Biochemist: How does a nanobody grip a surface where basic and acidic side chains surround exposed backbone and small nonpolar patches? That is the problem posed by this winged helix-turn-helix transcriptional regulator from Rhizobium.

The target sequence is MKKHVCHCIALRKVSRKVTAIYDAALEPFGISVNQFSELRRIRAMQPVSLSDLAIALDLDRSTVGRNTRVLERLGYVETVETDDRRESAFSLTPAALSVLAEAAPAWDAVQARFEERFDPVVLDQLLESLETL

The starting nanobody is EVQLVESGGGVVQPGGSLRLSCAASGFTISNYTLYWYRQAAGIERELIAVINSKGRTYYVDSVKGRFTISRDNSENTMYLQMNSLRAEDTGLYYCAAVRWIGWREYEYWGQGTLVTVSS

A model of the two together, with the target as the first chain:
């Protein structure tokens, strides 16, 4: 008899396992996969406010604020002045661009391992379907 | 075919000015963050200026007040106005465009245009 598992718990378990694989690959560079991903998103949007970054990451502003502060302490992100002085904006430092470049081959290798086993078109379709719930 | 093509590089004396252009084809720059990088001989490529899709700009300290990045979405082109040029500004200047769509990051680079500042 096949028992039905809670889809929420199953997804959380898989997410933890996938996160651990990426974090292990990125560990030699001193960053987590979440930090790597946030740095890449800032690179795409910089100079970017906390509000805009939070929307893009689909996280609450306080969580993104704390995560971004950690990146700032690591020397990867800096607060910059923009024309709109109502909210601070963030940009990458040269150190962040360097660590992204150094870590990219390790991240690419994990991506390639996943794509060898799982069709990336199928993965993208599944993720998009889950996003519309 | 997606391309970014830089132009406007050349030889200029210290204190002079140059205007670089980065023309895009095969995509529209409207929703992209646009970058100028430079690479001096024997040195890693460095970011110098950014303009995001909302028009917000960022400059590294070494070029603030001397360089101005701008974009013209109707001409599908970005520019770098370089004033008060110095010998240390010599290098190969690259443009780049970056955007997130869904779960994927799109990143395009130009081939570079050479700027030489010498007396």
């Amino acid at each position: 008899m096949k028992k039905h598992v809670c889809h929420c718990i199953a997804l959380r378990k898989v997410s933890r396992k996938v996160t651990a694989i990426y974090d292990a690959a990125l560990e030699p560079f001193g960053i987590s996969v979440n930090q790597f991903s946030e740095l890449r998103r800032i690179r795409a949007m910089q100079p970017v406010s906390l509000s805009d970054l939070a929307i893009a990451l689909d996280l609450d502003r306080s969580t993104v604020g704390r995560n971004t502060r950690v990146l700032e302490r690591l020397g990867y992100v800096e607060t910059v002045e923009t024309d709109d002085r109502r909210e601070s904006a963030f940009s990458l430092t040269p150190a962040a661009l360097s660590v992204l470049a150094e870590a990219a081959p390790a991240w690419d290798a994990v991506q390639a391992r996943f794509e060898e086993r799982f069709d990336p078109v199928v993965l993208d379709q599944l993720l998009e379907s889950l996003e519309t719930l | 075919e997606v391309q970014l093509v830089e132009s406007g590089g050349g030889v200029v004396q210290p204190g002079g000015s140059l205007r670089l252009s980065c023309a895009a084809s095969g995509f529209t720059i409207s929703n992209y963050t646009l970058y100028w990088y430079r690479q001096a001989a024997g040195i890693e490529r460095e970011l110098i200026a950014v303009i995001n899709s909302k028009g917000r700009t960022y400059y590294v300290d070494s070029v603030k007040g001397r360089f101005t990045i701008s974009r013209d979405n109707s001409e599908n082109t970005m520019y770098l106005q370089m004033n008060s040029l110095r010998a240390e500004d010599t290098g190969l200047y690259y443009c780049a465009a970056v955007r997130w769509i869904g779960w994927r990051e799109y990143e395009y680079w130009g081939q570079g245009t050479l700027v030489t500042v010498s007396s």

Structural biologist: Every structure and binding effect here is computed, and none is measured. Numbering runs sequentially along each chain, without an antibody scheme. Each step modifies the best design so far, the reference.

Biochemist: The first step pairs V50S in the binder's CDR2 with V98I in CDR3. The valines rest against target Q46 and A44, respectively. Is this a worse binder than the reference?

Structural biologist: Yes, it is predicted to bind far worse. No reliable pose emerges. Serine may give up useful nonpolar contact, or isoleucine may crowd the target, but I cannot separate the two.

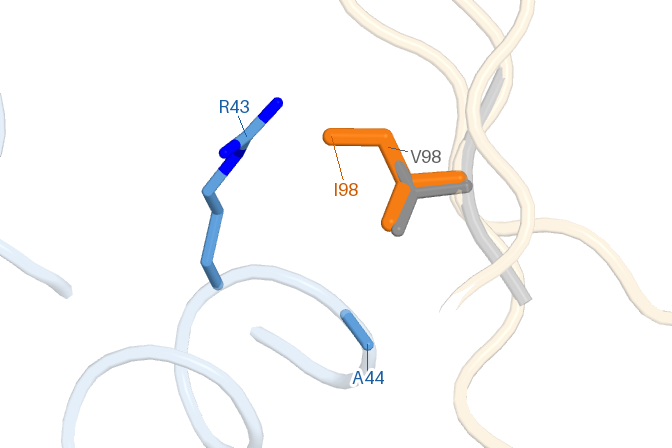
Binder V98I is overlaid on the earlier pose near target R43 and A44, with the old side chain gray, the new one orange and target residues blue. Only one of the repeated predictions is pictured each time, with dashes for its possible hydrogen bonds; a bond that most other predictions lack is treated as absent in the text.

Biochemist: Binder R56, in CDR2, lies against target P47 and T82 and forms a salt bridge with D52. Could R56L weaken the interaction?

Structural biologist: Unlikely; it is predicted to strengthen it, and becomes the reference. Leucine loses the bridge but still meets target P47 and T82, suggesting that nonpolar contact matters more here than charge.

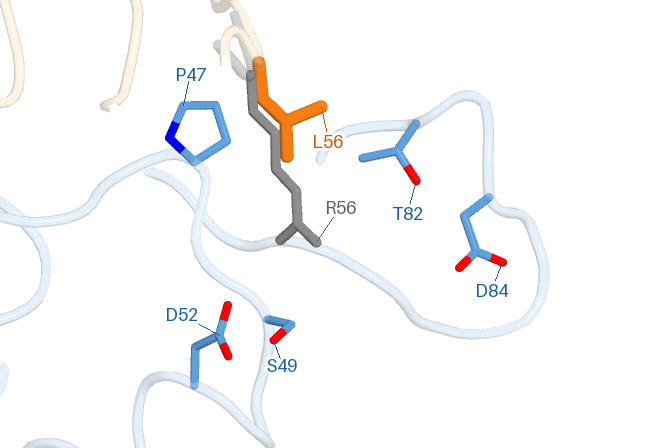
Binder R56L is shown with target P47, S49, D52, T82 and D84.

Biochemist: In the same loop, binder N52 touches target Q46 and P47 and hydrogen-bonds to the P47 backbone. Is N52M enhancing, neutral or detrimental for affinity?

Structural biologist: Strongly detrimental in the prediction, with no dependable placement of the binder. Methionine lacks asparagine's amide, so the lost backbone hydrogen bond is a likely cause.

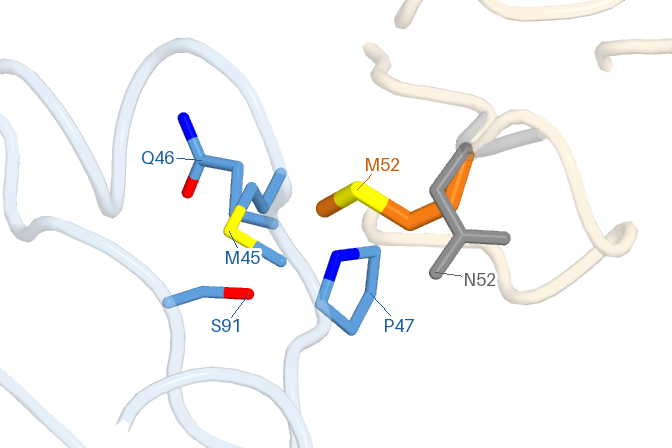
Binder N52M is overlaid on the earlier pose beside target M45, Q46, P47 and S91.

Biochemist: Still in CDR2, binder K54 pairs with target D52, while binder T57 grazes target P47. Is binding preserved, improved or reduced following K54Y and T57V?

Structural biologist: Predicted binding is reduced. The tyrosine finds no lasting contact, and the valine only brushes target P47, T82 and D83. Losing the salt bridge is a plausible cost, though either swap could contribute.

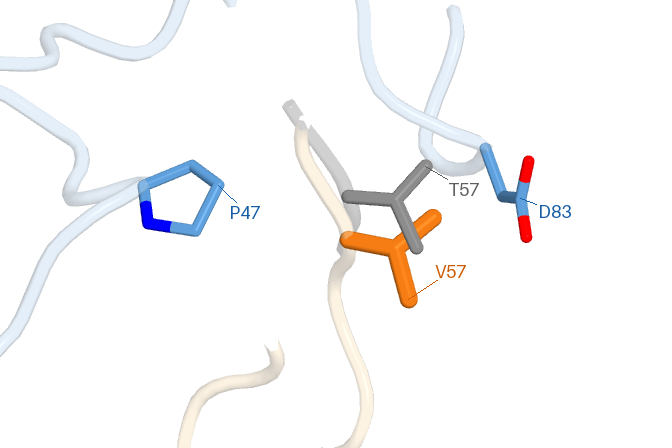
Binder T57V is shown near target P47 and D83.

Biochemist: Binder T33, in CDR1, sits against target A44 and hydrogen-bonds to its backbone. Binder W103, in CDR3, covers target L127 and E131. Is the binder worse after T33L and W103Y?

Structural biologist: Yes, its modelled binding is far worse, and its pose is uncertain. Leucine cannot replace threonine's hydroxyl, and tyrosine offers less surface than tryptophan. Either loss might be responsible.

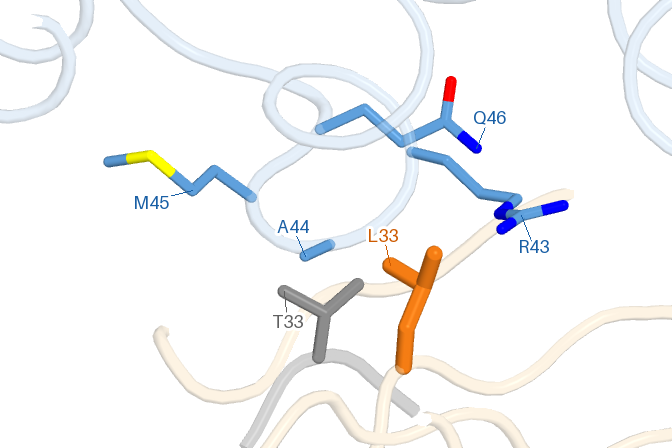
Binder T33L is shown with target R43, A44, M45 and Q46.

Biochemist: In CDR3, binder V98 contacts target A44, and binder E105 forms salt bridges with target R40 and R43. Could V98Y with E105D weaken the interaction?

Structural biologist: Yes, the pair is expected to weaken it. Tyrosine lies against target R43 and A44, while aspartate bridges only to R40. The shorter acid may lack reach, or the ring may fit awkwardly.

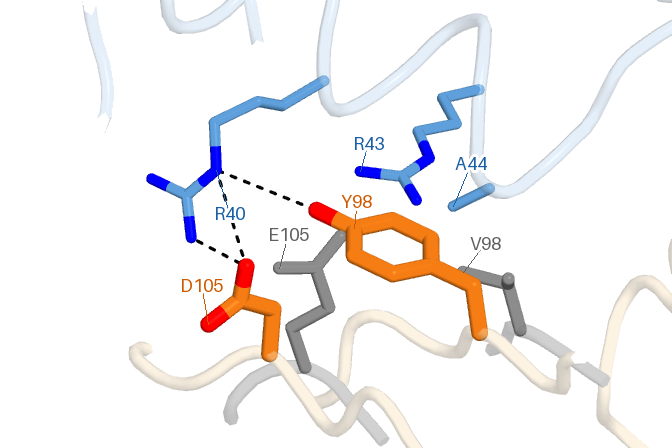
Binder E105D and V98Y are shown with target R40, R43 and A44.

Biochemist: Binder Y35, in CDR1, nestles against target R43 and Q46, hydrogen-bonding to Q46 and the R43 backbone. How would you classify Y35K?

Structural biologist: As highly detrimental to computed affinity. No convincing complex forms. A flexible lysine probably cannot reproduce the ring's shape and hydroxyl position, and it brings positive charge toward target R43.

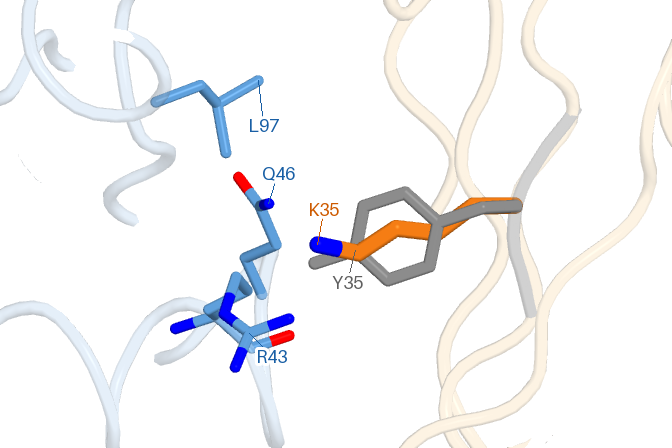
Binder Y35K is overlaid on the earlier pose near target R43, Q46 and L97.

Biochemist: Binder T57 skims target P47, and binder W100, in CDR3, leans on target R40 and R41. What happens to binding following T57A and W100I?

Structural biologist: It improves in the prediction, so both swaps join R56L in the reference. Alanine still only skims target P47, while isoleucine settles against R41 and A44. A compact hydrophobic group may suit that helix better, although this step isolates neither swap.

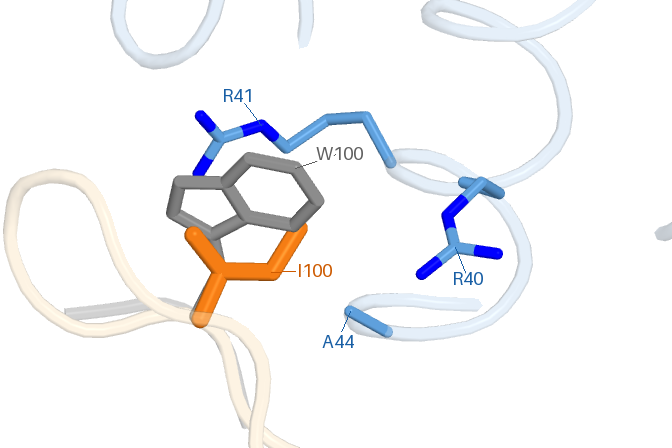
Binder W100I is shown with target R40, R41 and A44.

Biochemist: Binder I100 now meets target R41 and A44, and binder R104, also in CDR3, forms a salt bridge with target D124. Do I100W and R104E make a worse binder?

Structural biologist: Yes, it is predicted to bind worse. Tryptophan returns to target R40 and R41, and binder Y35 gains contact with target Q46, but glutamate has no stable partner. Reversing the charge near target D124 probably hurts, and the larger ring may too.

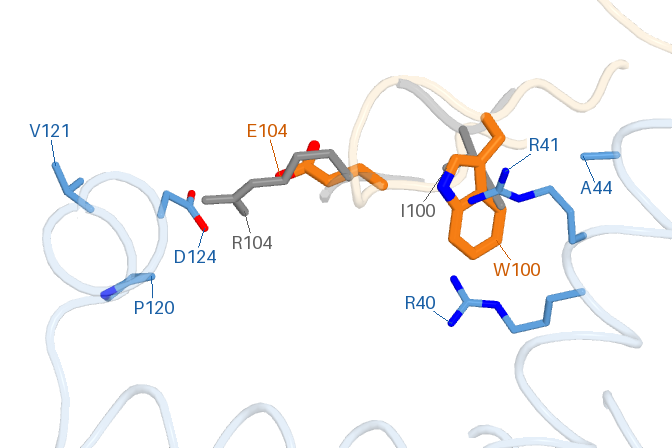
Binder I100W and R104E are shown with target R40, R41, A44, P120, V121 and D124.

Biochemist: Binder Y58, in CDR2, hydrogen-bonds to target E78 and touches V80. Could Y58T weaken the interaction when combined with I100D, which replaces the isoleucine against target R41 and A44?

Structural biologist: Yes, weaker binding is expected. Threonine touches target P47 and V80 but loses the hydrogen bond. Aspartate forms a salt bridge with target R41, and binder E105 adds packing against target R40. Those gains apparently cannot repay what the two swaps remove.

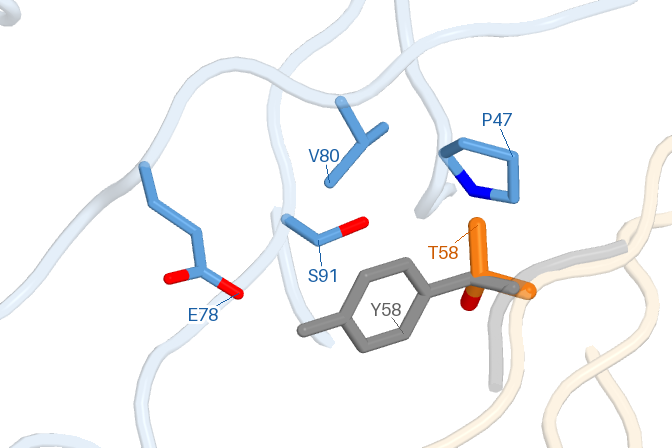
Binder Y58T is shown with target P47, E78, V80 and S91.

Biochemist: Binder S53 in CDR2 and R99 in CDR3 have no consistent target contacts. Are S53A and R99S together enhancing, neutral or detrimental?

Structural biologist: Enhancing, by prediction, and both enter the reference. Alanine still has no regular partner and serine merely grazes target A44, so direct contacts explain little. Elsewhere, binder Y35 gains contact with target Q46, binder Y58 with target P47, and binder N52 hydrogen-bonds to the target's M45 backbone. Perhaps the loops settle better, or shedding positive charge helps near the target's arginines.

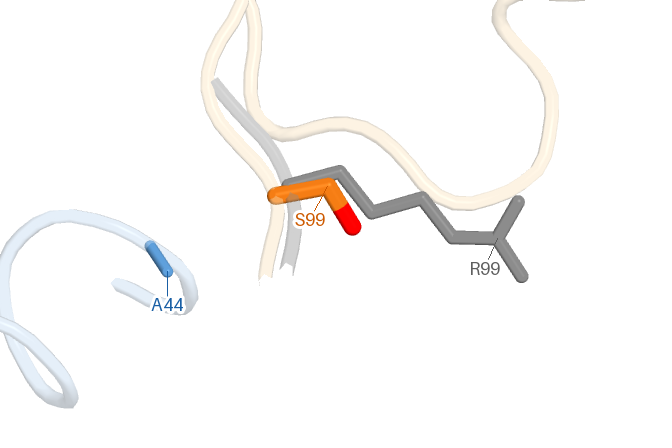
Binder R99S is shown beside target A44.

Biochemist: Binder Y35 holds target R43 and Q46 through packing and hydrogen bonds, while binder E105 pairs with target R40. Is binding preserved, improved or reduced following Y35R and E105D?

Structural biologist: Greatly reduced in the model, leaving no trustworthy pose. The resemblance to Y35K suggests that a flexible cation replaces this tyrosine poorly, though E105D may add to the cost.

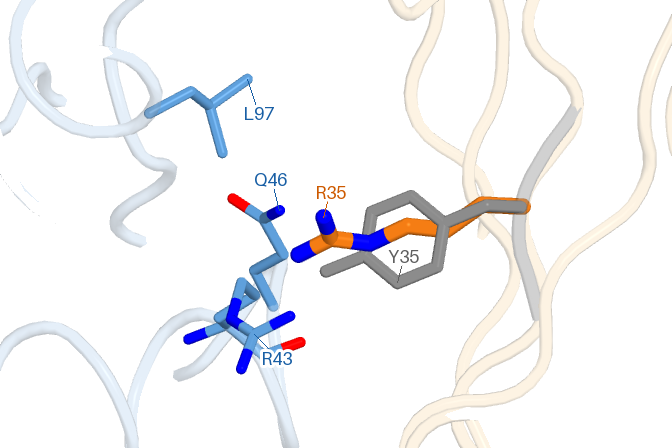
Binder Y35R is overlaid on the earlier pose near target R43, Q46 and L97.

Biochemist: In the current reference, binder L56 makes only light contact with target P47 and T82. Is the binder worse after L56I?

Structural biologist: No, it is predicted to bind about the same, so the reference keeps leucine. Isoleucine sits more fully against both target residues without a clear benefit. The patch seems to accept either shape.

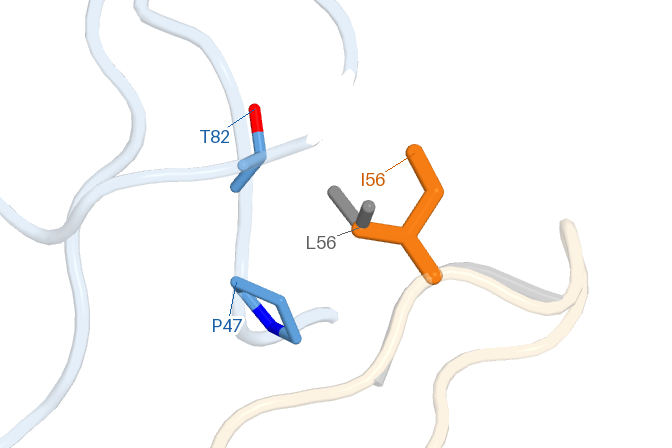
Binder L56I is shown with target P47 and T82.

Biochemist: Binder Y58 lies on target P47 and V80 and hydrogen-bonds to E78, while binder I100 meets target R41 and A44. Could Y58A with I100W weaken the interaction?

Structural biologist: Yes, the prediction is weaker binding. Alanine retains only target P47, and tryptophan shifts to R40 and R41. Binder V98 also loses contact with target R43, as binder W103 does with target D124. Both the missing tyrosine and a disturbed CDR3 could matter.

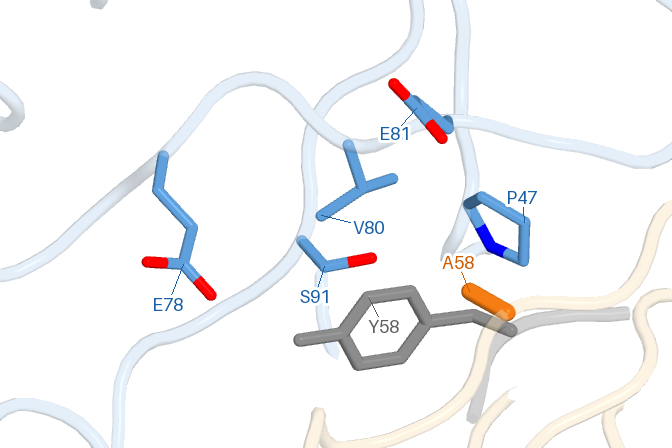
Binder Y58A is shown with target P47, E78, V80, E81 and S91.

Biochemist: With binder I100 against target R41 and A44, and binder R104 bridging to target D124, how would you classify I100T plus R104N?

Structural biologist: As severely detrimental to predicted affinity. Threonine scarcely reaches target R41 and A44, asparagine holds no contact, and binder V98 loses target R43. Giving up hydrophobic packing and a salt bridge together probably explains it, in unknown proportions.

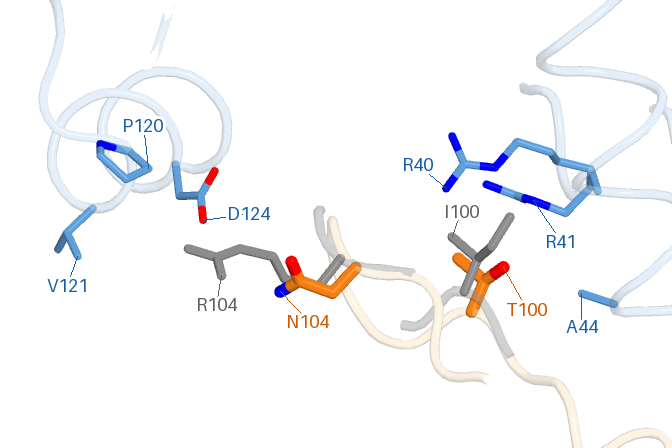
Binder I100T and R104N are shown with target R40, R41, A44, P120, V121 and D124.

Biochemist: Which design comes out best overall?

Structural biologist: The one carrying S53A, R56L, T57A, R99S and W100I. It is predicted to bind far better than the start, with a confidently modelled interface.

Its sequence is EVQLVESGGGVVQPGGSLRLSCAASGFTISNYTLYWYRQAAGIERELIAVINAKGLAYYVDSVKGRFTISRDNSENTMYLQMNSLRAEDTGLYYCAAVSIIGWREYEYWGQGTLVTVSS

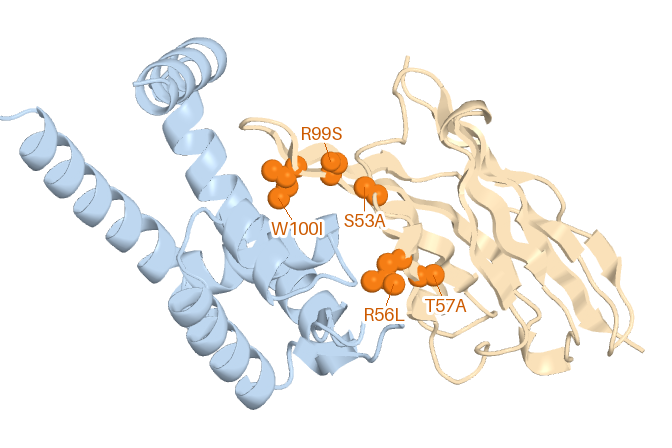
The whole complex shows the target in pale blue and the binder in pale orange, with side chains that differ from the start as orange spheres.

Biochemist: So what does this target want from a binder?

Structural biologist: The predictions favor hydrogen bonds to the target backbone between R43 and P47, supplied by binder T33, Y35 and N52. Single swaps make the clearest case for the tyrosine at 35 and the amide at 52. Binder Y58 adds a ring against target P47 and V80 and a hydroxyl for E78.

Around these, the models favor compact hydrophobic side chains on the binder: valines at 50 and 98, isoleucine at 100, and leucine or isoleucine at 56. Binder W103 supplies a broad surface for the helix bearing target L127. Charges are matched, with binder K54 and R104 facing target D52 and D124, and binder E105 and E107 facing target R40 and R43. Much of this rests on paired swaps, and E107 is never varied.

The predictions argue against a cation at binder position 35, removing the hydrogen-bonding groups at 33, 52 or 58, and enlarging the side chains at 98 or 100. They generally favor keeping salt bridges, but position 56 shows that trading one for a nonpolar side chain can improve predicted binding.